# Mutating an antibody Fv against a bacterial DUF4258 domain-containing protein

Target, a bacterial DUF4258 domain-containing protein: MVHRFTEHALRVLEERNILREWVELTIAEPDYEETKPDGTRHYIRSIEAYGSRYLRVVVNERSEPPKIVTVFFDRRVSRRSR

Starting Fv, numbered sequentially along VH and along VL: VH: EVQLQQSGAELVRAGSSVKMSCKASGYTFTSYSMNWVKQRPGQGLEWIGYIFTRSGYTKYNEKFKGKTTLTVDKSSSTAYMQLRSLTSEDSAVYFCARVDWLSVDDDTEYWGQGTTLTVSS VL: DIQMTQTTSSLSASLGDRVTISCRASQDIKKYLNWYQQKPDGTVKLLIYYTKNLQSGVPSRFSGSGSGTDYSLTISNLEQEDIATYFCQQTRGSTRTFGGGTKLEIK

The predicted pose of the binder on its target:
Amino acid sequence: MVHRFTEHALRVLEERNILREWVELTIAEPDYEETKPDGTRHYIRSIEAYGSRYLRVVVNERSEPPKIVTVFFDRRVSRRSR
Amino acid sequence: EVQLQQSGAELVRAGSSVKMSCKASGYTFTSYSMNWVKQRPGQGLEWIGYIFTRSGYTKYNEKFKGKTTLTVDKSSSTAYMQLRSLTSEDSAVYFCARVDWLSVDDDTEYWGQGTTLTVSS
Amino acid sequence: DIQMTQTTSSLSASLGDRVTISCRASQDIKKYLNWYQQKPDGTVKLLIYYTKNLQSGVPSRFSGSGSGTDYSLTISNLEQEDIATYFCQQTRGSTRTFGGGTKLEIK
């Protein structure tokens, strides 16, 4: 599975110490997936090695190969209402 | 220059175990995964699994779970594959391949030369 | 479990020909498809990744196409060095599956 990074996404990985393998696992084996109105595909996975926080990976799948636009830990996914 | 040097041919008895190696050079070992592939004589390629060389996380083809163990030694930039409970079905050539899934260039994969395993009864 | 099928197991062609090798997936693989060349001496090289992107050093007479479940490799202006077996591989998700291979021979 091959993907490219935007310059923004590369900076985010470095600044936030997000491991490449976390991004790869999130795309390959997501807990959740969704397509947003802007046409980007979002892959979401709990990262056990980082306190089981949810990593969101945003992909532009119109590129060939697809481009990773940004990555971040999404606190809203970890919230479960009762 | 990226190079993957695999260990030499093995002749082993059925029921035993074998551990073969794939020594990497010319790149940062912990930045890429290592994949392993089996090819029996006169047959096609079968993907065995991969290992993330930094964390040691492994993913196996379901067919090879219980048969194989993938490991790495970061200090020697070497990936290993162990096969257990050998049978004649394990006689094959085994390849290692460095894969870059998150690359910005056109050099995404490099393959080793293969290791021939022959299992005798 | 994604199965990959190459229905043509062997193919004969003449030097200078254009040949097309087909590959079908059991489900949509979203263009996550690679092509590999295995020479008669056993060496394996990646030719094409993500359906149509050439690996560095691969001649431009190799091209790939497809989407969904149906993919193909085209070799234009066939040369003697193109005698090999060609494998497709799906790379969607965390698993990998090869096709059965297509052996190319020169008449």
């Amino acid at each position: 599975m091959v993907h490219r990074f935007t310059e923004h996404a590369l900076r985010v990985l470095e600044e936030r110490n997000i491991l490449r393998e976390w991004v790869e696992l999130t795309i390959a084996e997501p807990d959740y997936e969704e397509t947003k109105p802007d046409g980007t595909r979002h892959y979401i996975r709990s990262i056990e090695a980082y306190g089981s926080r949810y990593l969101r990976v945003v992909v532009n799948e119109r590129s060939e190969p697809p481009k990773i636009v940004t990555v971040f830990f999404d606190r809203r996914v970890s919230r479960r209402s009762r | 220059e990226v190079q993957l040097q695999q260990s030499g041919a093995e002749l082993v008895r059925a029921g035993s175990s074998v551990k073969m190696s794939c020594k990497a050079s010319g790149y940062t070992f912990t930045s890429y995964s290592m994949n392993w592939v089996k090819q029996r004589p006169g047959q096609g390629l079968e993907w065995i699994g991969y290992i993330f060389t930094r964390s040691g996380y492994t993913k196996y083809n379901e067919k090879f779970k219980g048969k194989t163990t993938l490991t790495v030694d970061k200090s020697s930039s070497t990936a290993y594959m162990q096969l257990r409970s050998l049978t004649s079905e394990d006689s094959a050539v085994y390849f290692c391949a460095r894969v870059d899934w998150l690359s910005v260039d056109d050099d995404t994969e490099y393959w080793g030369q293969g290791t021939t395993l022959t299992v005798s009864s | 479990d994604i199965q990959m099928t190459q229905t043509t197991s062997s193919l004969s062609a003449s030097l200078g020909d254009r040949v097309t090798i087909s590959c079908r997936a059991s489900q949509d693989i979203k263009k996550y498809l690679n092509w590999y060349q295995q020479k008669p001496d056993g060496t394996v090289k990646l030719l094409i990744y993500y359906t149509k992107n050439l690996q560095s050093g691969v001649p431009s007479r190799f091209s790939g196409s497809g989407s969904g479940t149906d993919y193909s490799l085209t070799i234009s202006n066939l040369e003697q060095e193109d005698i090999a077996t060609y494998f497709c591989q799906q790379t969607r998700g965390s698993t990998r599956t090869f096709g059965g291979g297509t052996k190319l021979e020169i008449k």

All structures and binding effects described here were computed, and none was measured.

## CDR-H3 and CDR-L1

Once VH W101S was introduced, the Fv was predicted to bind the target more tightly. In CDR-H3, the tryptophan had rested against target M1 and E24 while its backbone hydrogen-bonded to that of target H3. Serine kept those contacts and added hydrogen bonds to E24 and the M1 backbone. VL T91 also gained a hydrogen bond to that backbone. A small hydroxyl probably suited these polar partners better than a bulky indole, and this design became the incumbent.

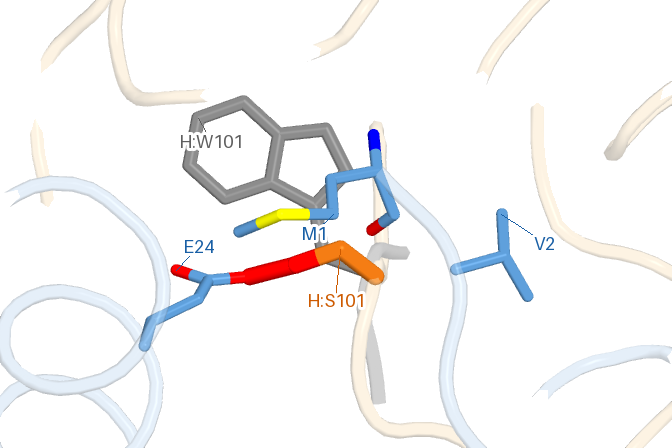
VH W101S with target M1, V2 and E24, showing the old side chain in gray, the new one in orange and target residues in blue. The close-ups each come from a single predicted structure, whose polar contacts are dashed; the description keeps to bonds found in a majority of the models.

Predicted binding after VL K30F was weaker. The CDR-L1 lysine had formed a salt bridge with target E61, despite lying near the like charge of target R41. Phenylalanine found no lasting contact, and VH S101 and VL T91 lost their hydrogen bonds to the target M1 backbone. The salt bridge may have been worth more than the repulsion cost. Lysine was retained.

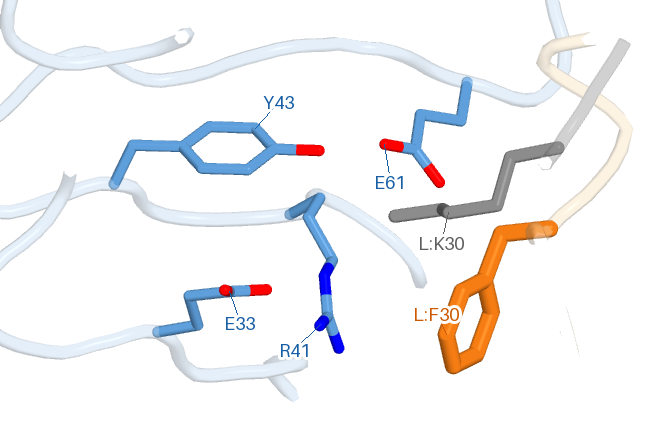
VL K30F with target E33, R41, Y43 and E61.

## CDR-H2 with CDR-H3 and CDR-L3

Variant VH Y50D behaved in the prediction as a severely compromised binder. This CDR-H2 tyrosine had only grazed target L25, and aspartate held no steady contact. Elsewhere, the salt bridges from VH K59 to target E29 and from VH D100 to target R20 disappeared. The ring may have supported the surrounding loops, and a negative charge may have been unwelcome near an acidic stretch of the target. The incumbent stood.

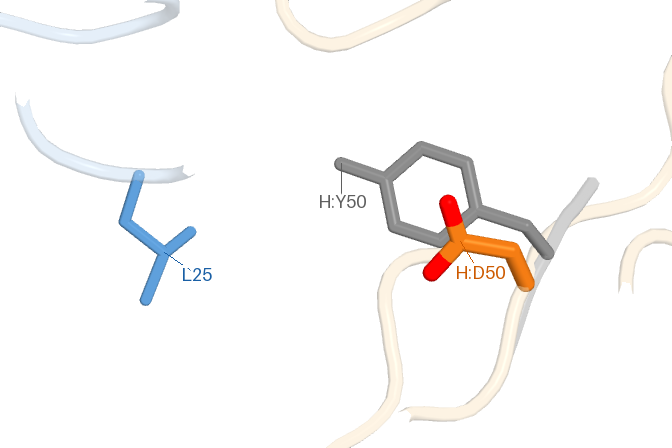
VH Y50D with target L25.

In the VH Y50M, VH D100S variant, the modelled interaction was weakened. Methionine made no persistent contact, while serine gave up the salt bridge to target R20 and merely brushed target M1 and E24. Neighbouring VH S101 lost its hydrogen bonds to M1 and E24. The cost could not be assigned to either mutation, and neither was kept.

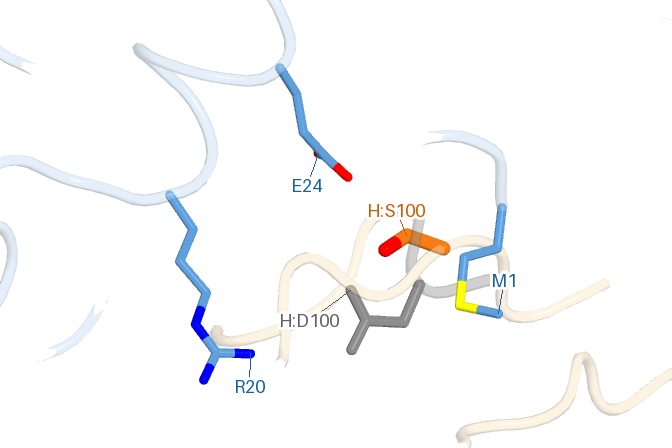
VH D100S with target M1, R20 and E24.

With VH S55D and VL T91D in place, computed binding was far weaker than for the incumbent. VH S55 had hydrogen-bonded to target E21, and VL T91 in CDR-L3 to the target M1 backbone. The Fv now sat in a different pose, pairing VH D55 with target R11 and VL D91 with target R4. Aspartate cannot normally donate a hydrogen bond as a hydroxyl does, which may have disfavored the original arrangement. The design was dropped despite its new salt bridges.

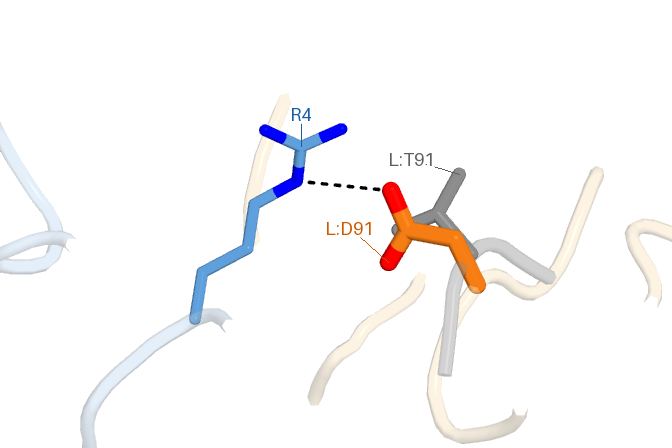
VL T91D with target R4, the old binder laid onto the new pose.

Once VH Y50L, VH F52I and VL T91Y were made together, the Fv was expected to bind much more loosely. VH F52 had lain across target E21, E24 and L25, VH Y50 had skimmed L25, and VL T91 had held target M1. The variant could not be placed reliably on the target, so no new contacts were available to explain the loss. All three mutations were discarded.

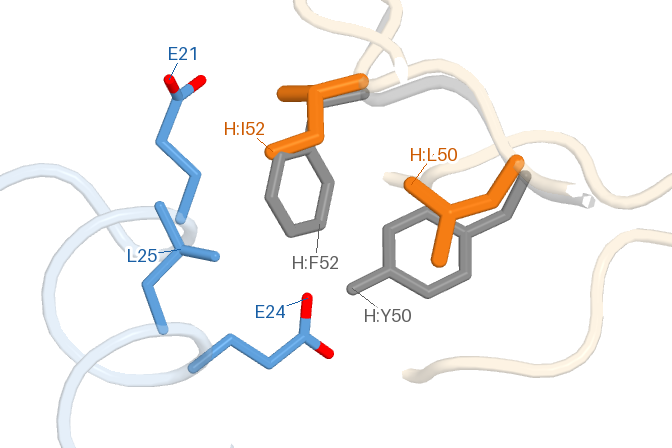
VH F52I and VH Y50L with target E21, E24 and L25, the variant laid onto the earlier design's pose.

## CDR-H3 and CDR-L3 at the target's N-terminus

Binding after VH D100L and VH D105E was predicted to be stronger. VH position 100 traded its salt bridge with target R20 for nonpolar contact with target V2, while VH E105 stayed at the fringe of target R4, as the aspartate had. New backbone hydrogen bonds joined VH S55 to target E21 and VL T91 to target M1. Covering the valine with leucine was a plausible source of the gain, although neither mutation was tested alone. Both entered the incumbent, alongside VH W101S.

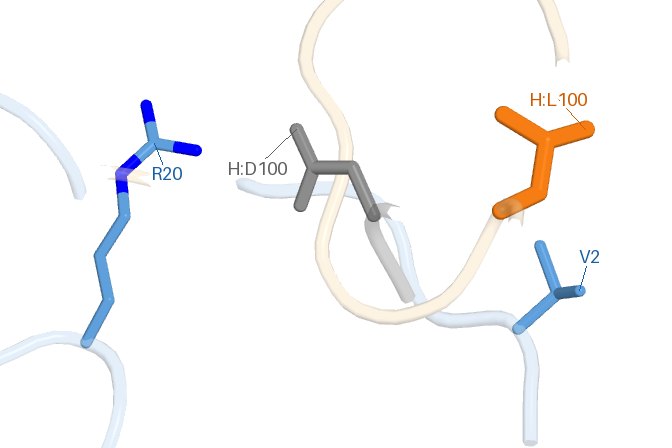
VH D100L with target V2 and R20.

The variant carrying VH S101L and VH E105D was modelled as a much poorer binder. Leucine leaned on target E24 but lost the serine's hydrogen bonds to it and to the backbones of target M1 and H3. VH position 105 remained marginal to target R4. The contacts thus pointed toward VH position 101, without excluding a cost from the return to aspartate. The incumbent was unchanged.

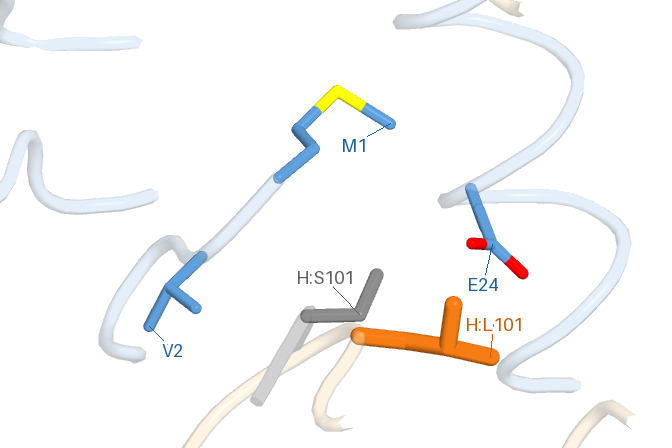
VH S101L with target M1, V2 and E24.

In the VH S101F variant, the predicted interaction was weakened. Phenylalanine resembled the original tryptophan, lying against target M1 and E24 and preserving the backbone pairing with target H3. It lacked the serine's hydrogen bonds to E24 and the M1 backbone, which supported the inference that the hydroxyl mattered more than added surface. Serine stayed.

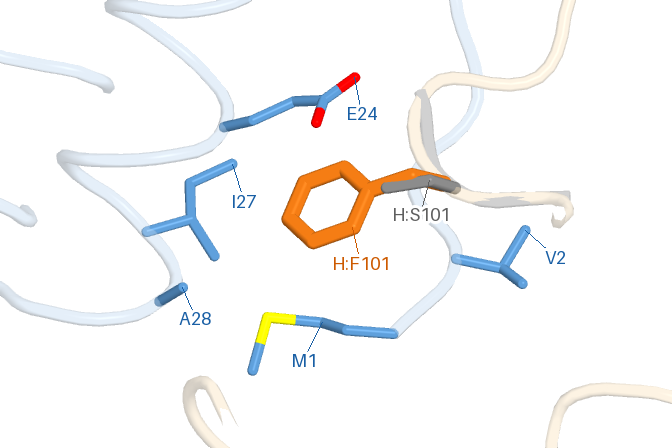
VH S101F with target M1, V2, E24, I27 and A28.

With VL G93M in place, modelled binding was weaker than for the incumbent. The CDR-L3 glycine had been in faint contact with target M1 and A28. Methionine found no stable partner, and adjacent VL S94 lost its hydrogen bond to target E29. Glycine, which was kept, may have allowed a loop shape that a larger residue disturbed.

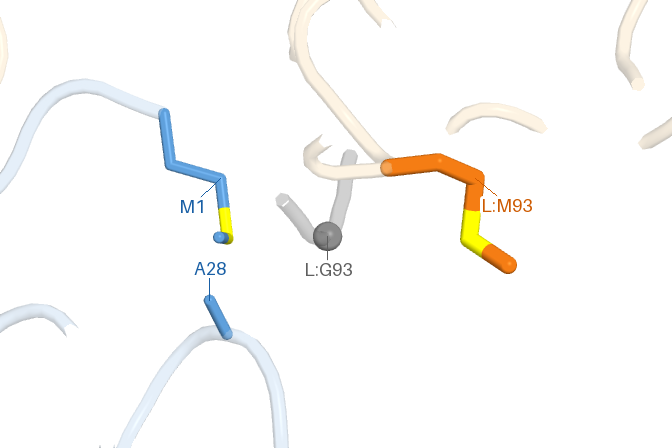
VL G93M with target M1 and A28.

Once VH S101F was combined with VH L102V, the Fv was predicted to bind more loosely. Phenylalanine again forfeited the hydrogen bond to target E24, now touching E24 and I27. Valine kept target F5 and E24, left R20 and V23, and reached I68. The target's N-terminus also rearranged, with VL Y32 switching from M1 to V2 and VL Y49 doing the reverse. Since VH S101F had been unfavorable alone, this design said little about valine. Neither mutation was carried forward.

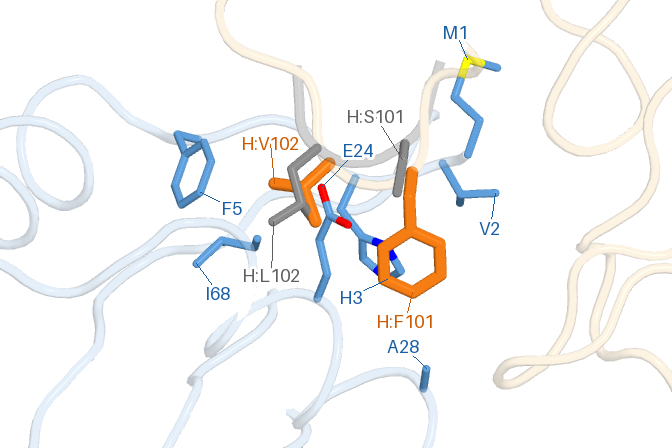
VH L102V and VH S101F with target M1, V2, H3, F5, E24, A28 and I68.

## The target's R20 helix and E64 loop

Computed binding after VH S31D, VH F52L and VH L102V was stronger. VH D31 in CDR-H1, like the serine, scarcely reached target R20. VH L52 kept target E21 and L25 but released E24, which gained a hydrogen bond from VH S33. VH V102 nestled among target F5, V23, E24 and I68, adding a backbone hydrogen bond to R20. VH Y50 replaced VL S94 as a hydrogen-bond partner of target E29, while VH S101 lost its bond to the target M1 backbone.

The smaller hydrophobic side chains may have let the loops settle better against the helix, though no single mutation could be credited. This design became the incumbent.

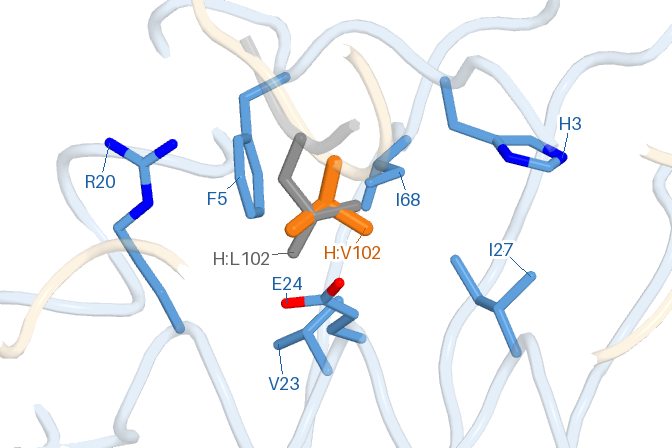
VH L102V with target H3, F5, R20, V23, E24, I27 and I68.

The variant with VH D31H, VL Y49H and VL Y50F behaved computationally as a compromised binder. VH H31 came up against target R20, which lost its contact with VH Y32, its hydrogen bond with VH V102 and its salt bridge with VH D107. In the framework, VL H49 retained target V2 and P65 but no longer engaged R4. VL F50 in CDR-L2 preserved the tyrosine's contacts with target E64, P65 and P66. Disruption around either arginine could have accounted for the loss, and the design was set aside.

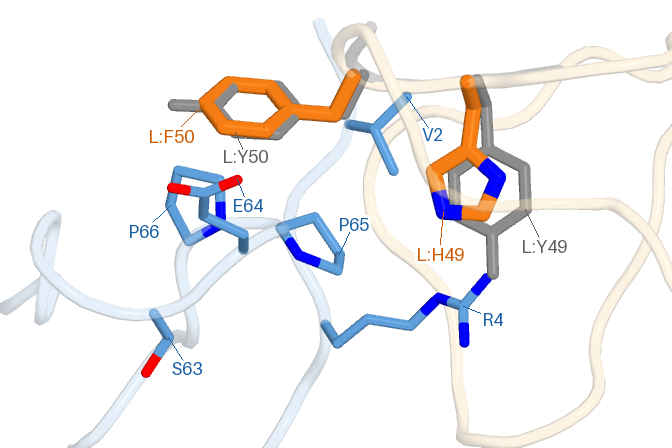
VL Y50F and VL Y49H with target V2, R4, S63, E64, P65 and P66.

In the VH S55H variant, the computed interaction was weakened. Histidine maintained the serine's hydrogen bonding to target E21 and added close contact with it, so the contacts did not explain the result. Serine was retained.

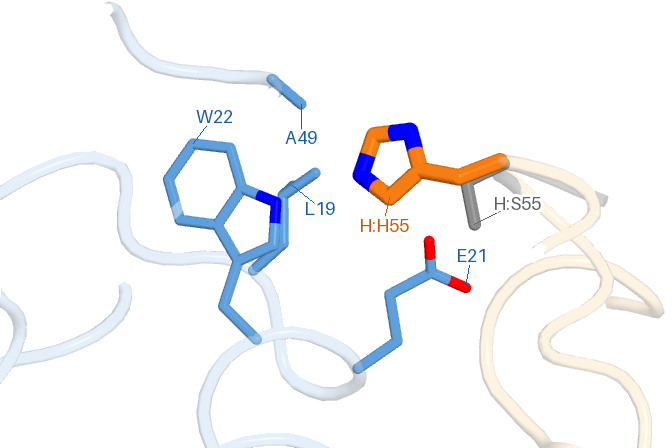
VH S55H with target L19, E21, W22 and A49.

With VH V102S, VL K52Y and VL N53K in place, predicted binding was far weaker than for the incumbent. VH S102 touched target H3 and F5 but abandoned V23, E24 and I68. VH S101 lost its backbone pairing with target H3, and VH S33 its hydrogen bond to target E24. In CDR-L2, VL Y52 exchanged the salt bridge to target E64 for a hydrogen bond, while VL K53 bonded to the E64 backbone where asparagine had made only glancing contact. Both a polar residue in a hydrophobic pocket and the lost charge pair may have contributed. The incumbent stood.

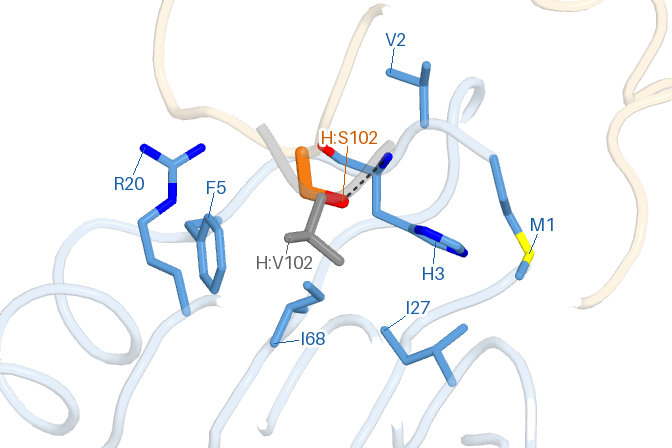
VH V102S with target M1, V2, H3, F5, R20, I27 and I68.

## The whole interface

The best design carried S31D, F52L, D100L, W101S, L102V and D105E, all in VH, and was predicted to bind far better than the starting Fv.

Final Fv: VH: EVQLQQSGAELVRAGSSVKMSCKASGYTFTDYSMNWVKQRPGQGLEWIGYILTRSGYTKYNEKFKGKTTLTVDKSSSTAYMQLRSLTSEDSAVYFCARVLSVSVEDDTEYWGQGTTLTVSS VL: DIQMTQTTSSLSASLGDRVTISCRASQDIKKYLNWYQQKPDGTVKLLIYYTKNLQSGVPSRFSGSGSGTDYSLTISNLEQEDIATYFCQQTRGSTRTFGGGTKLEIK

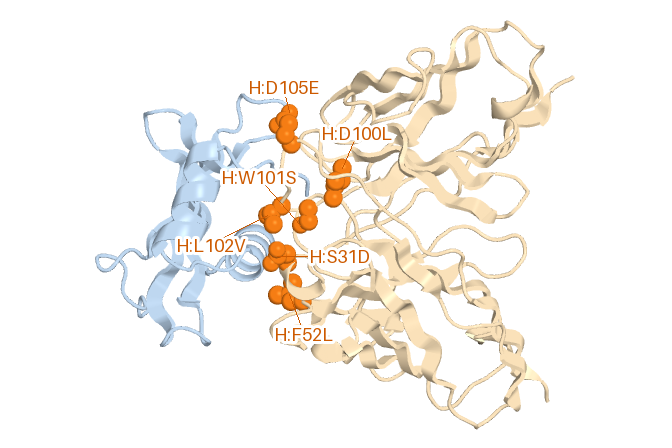
The final complex, with the target in pale blue, the binder in pale orange and side chains that differ from the start as orange spheres.

The predictions favored a CDR-H3 that paired its backbone with target H3 and F5 through VH S101 and S103. The clearest preference was for a small hydroxyl at VH 101, within reach of target E24; tryptophan, phenylalanine and leucine all appeared in poorer designs. On either side, the best design had aliphatic residues, VH L100 against target V2 and VH V102 among target F5, V23 and I68, although each arrived with other mutations.

Along the target helix, the favored arrangement placed VH L52 over E21 and L25, VH S55 at E21, VH Y50, Y57 and K59 around E29, and VH Y32 and D107 around R20. No design that altered VL improved predicted binding. VL Y32, Y49 and Y50 covered the target's N-terminus and its P65 and P66, VL T91 hydrogen-bonded to target M1, and VL K31 and K52 complemented target E64.

Single mutations argued against aspartate at VH 50, histidine at VH 55, aromatics at VH 101, phenylalanine at VL 30 and methionine at VL 93. Combined mutations also cautioned, less directly, against acids at VH 55 and VL 91, a polar residue at VH 102, and removing the positive charge at VL 52.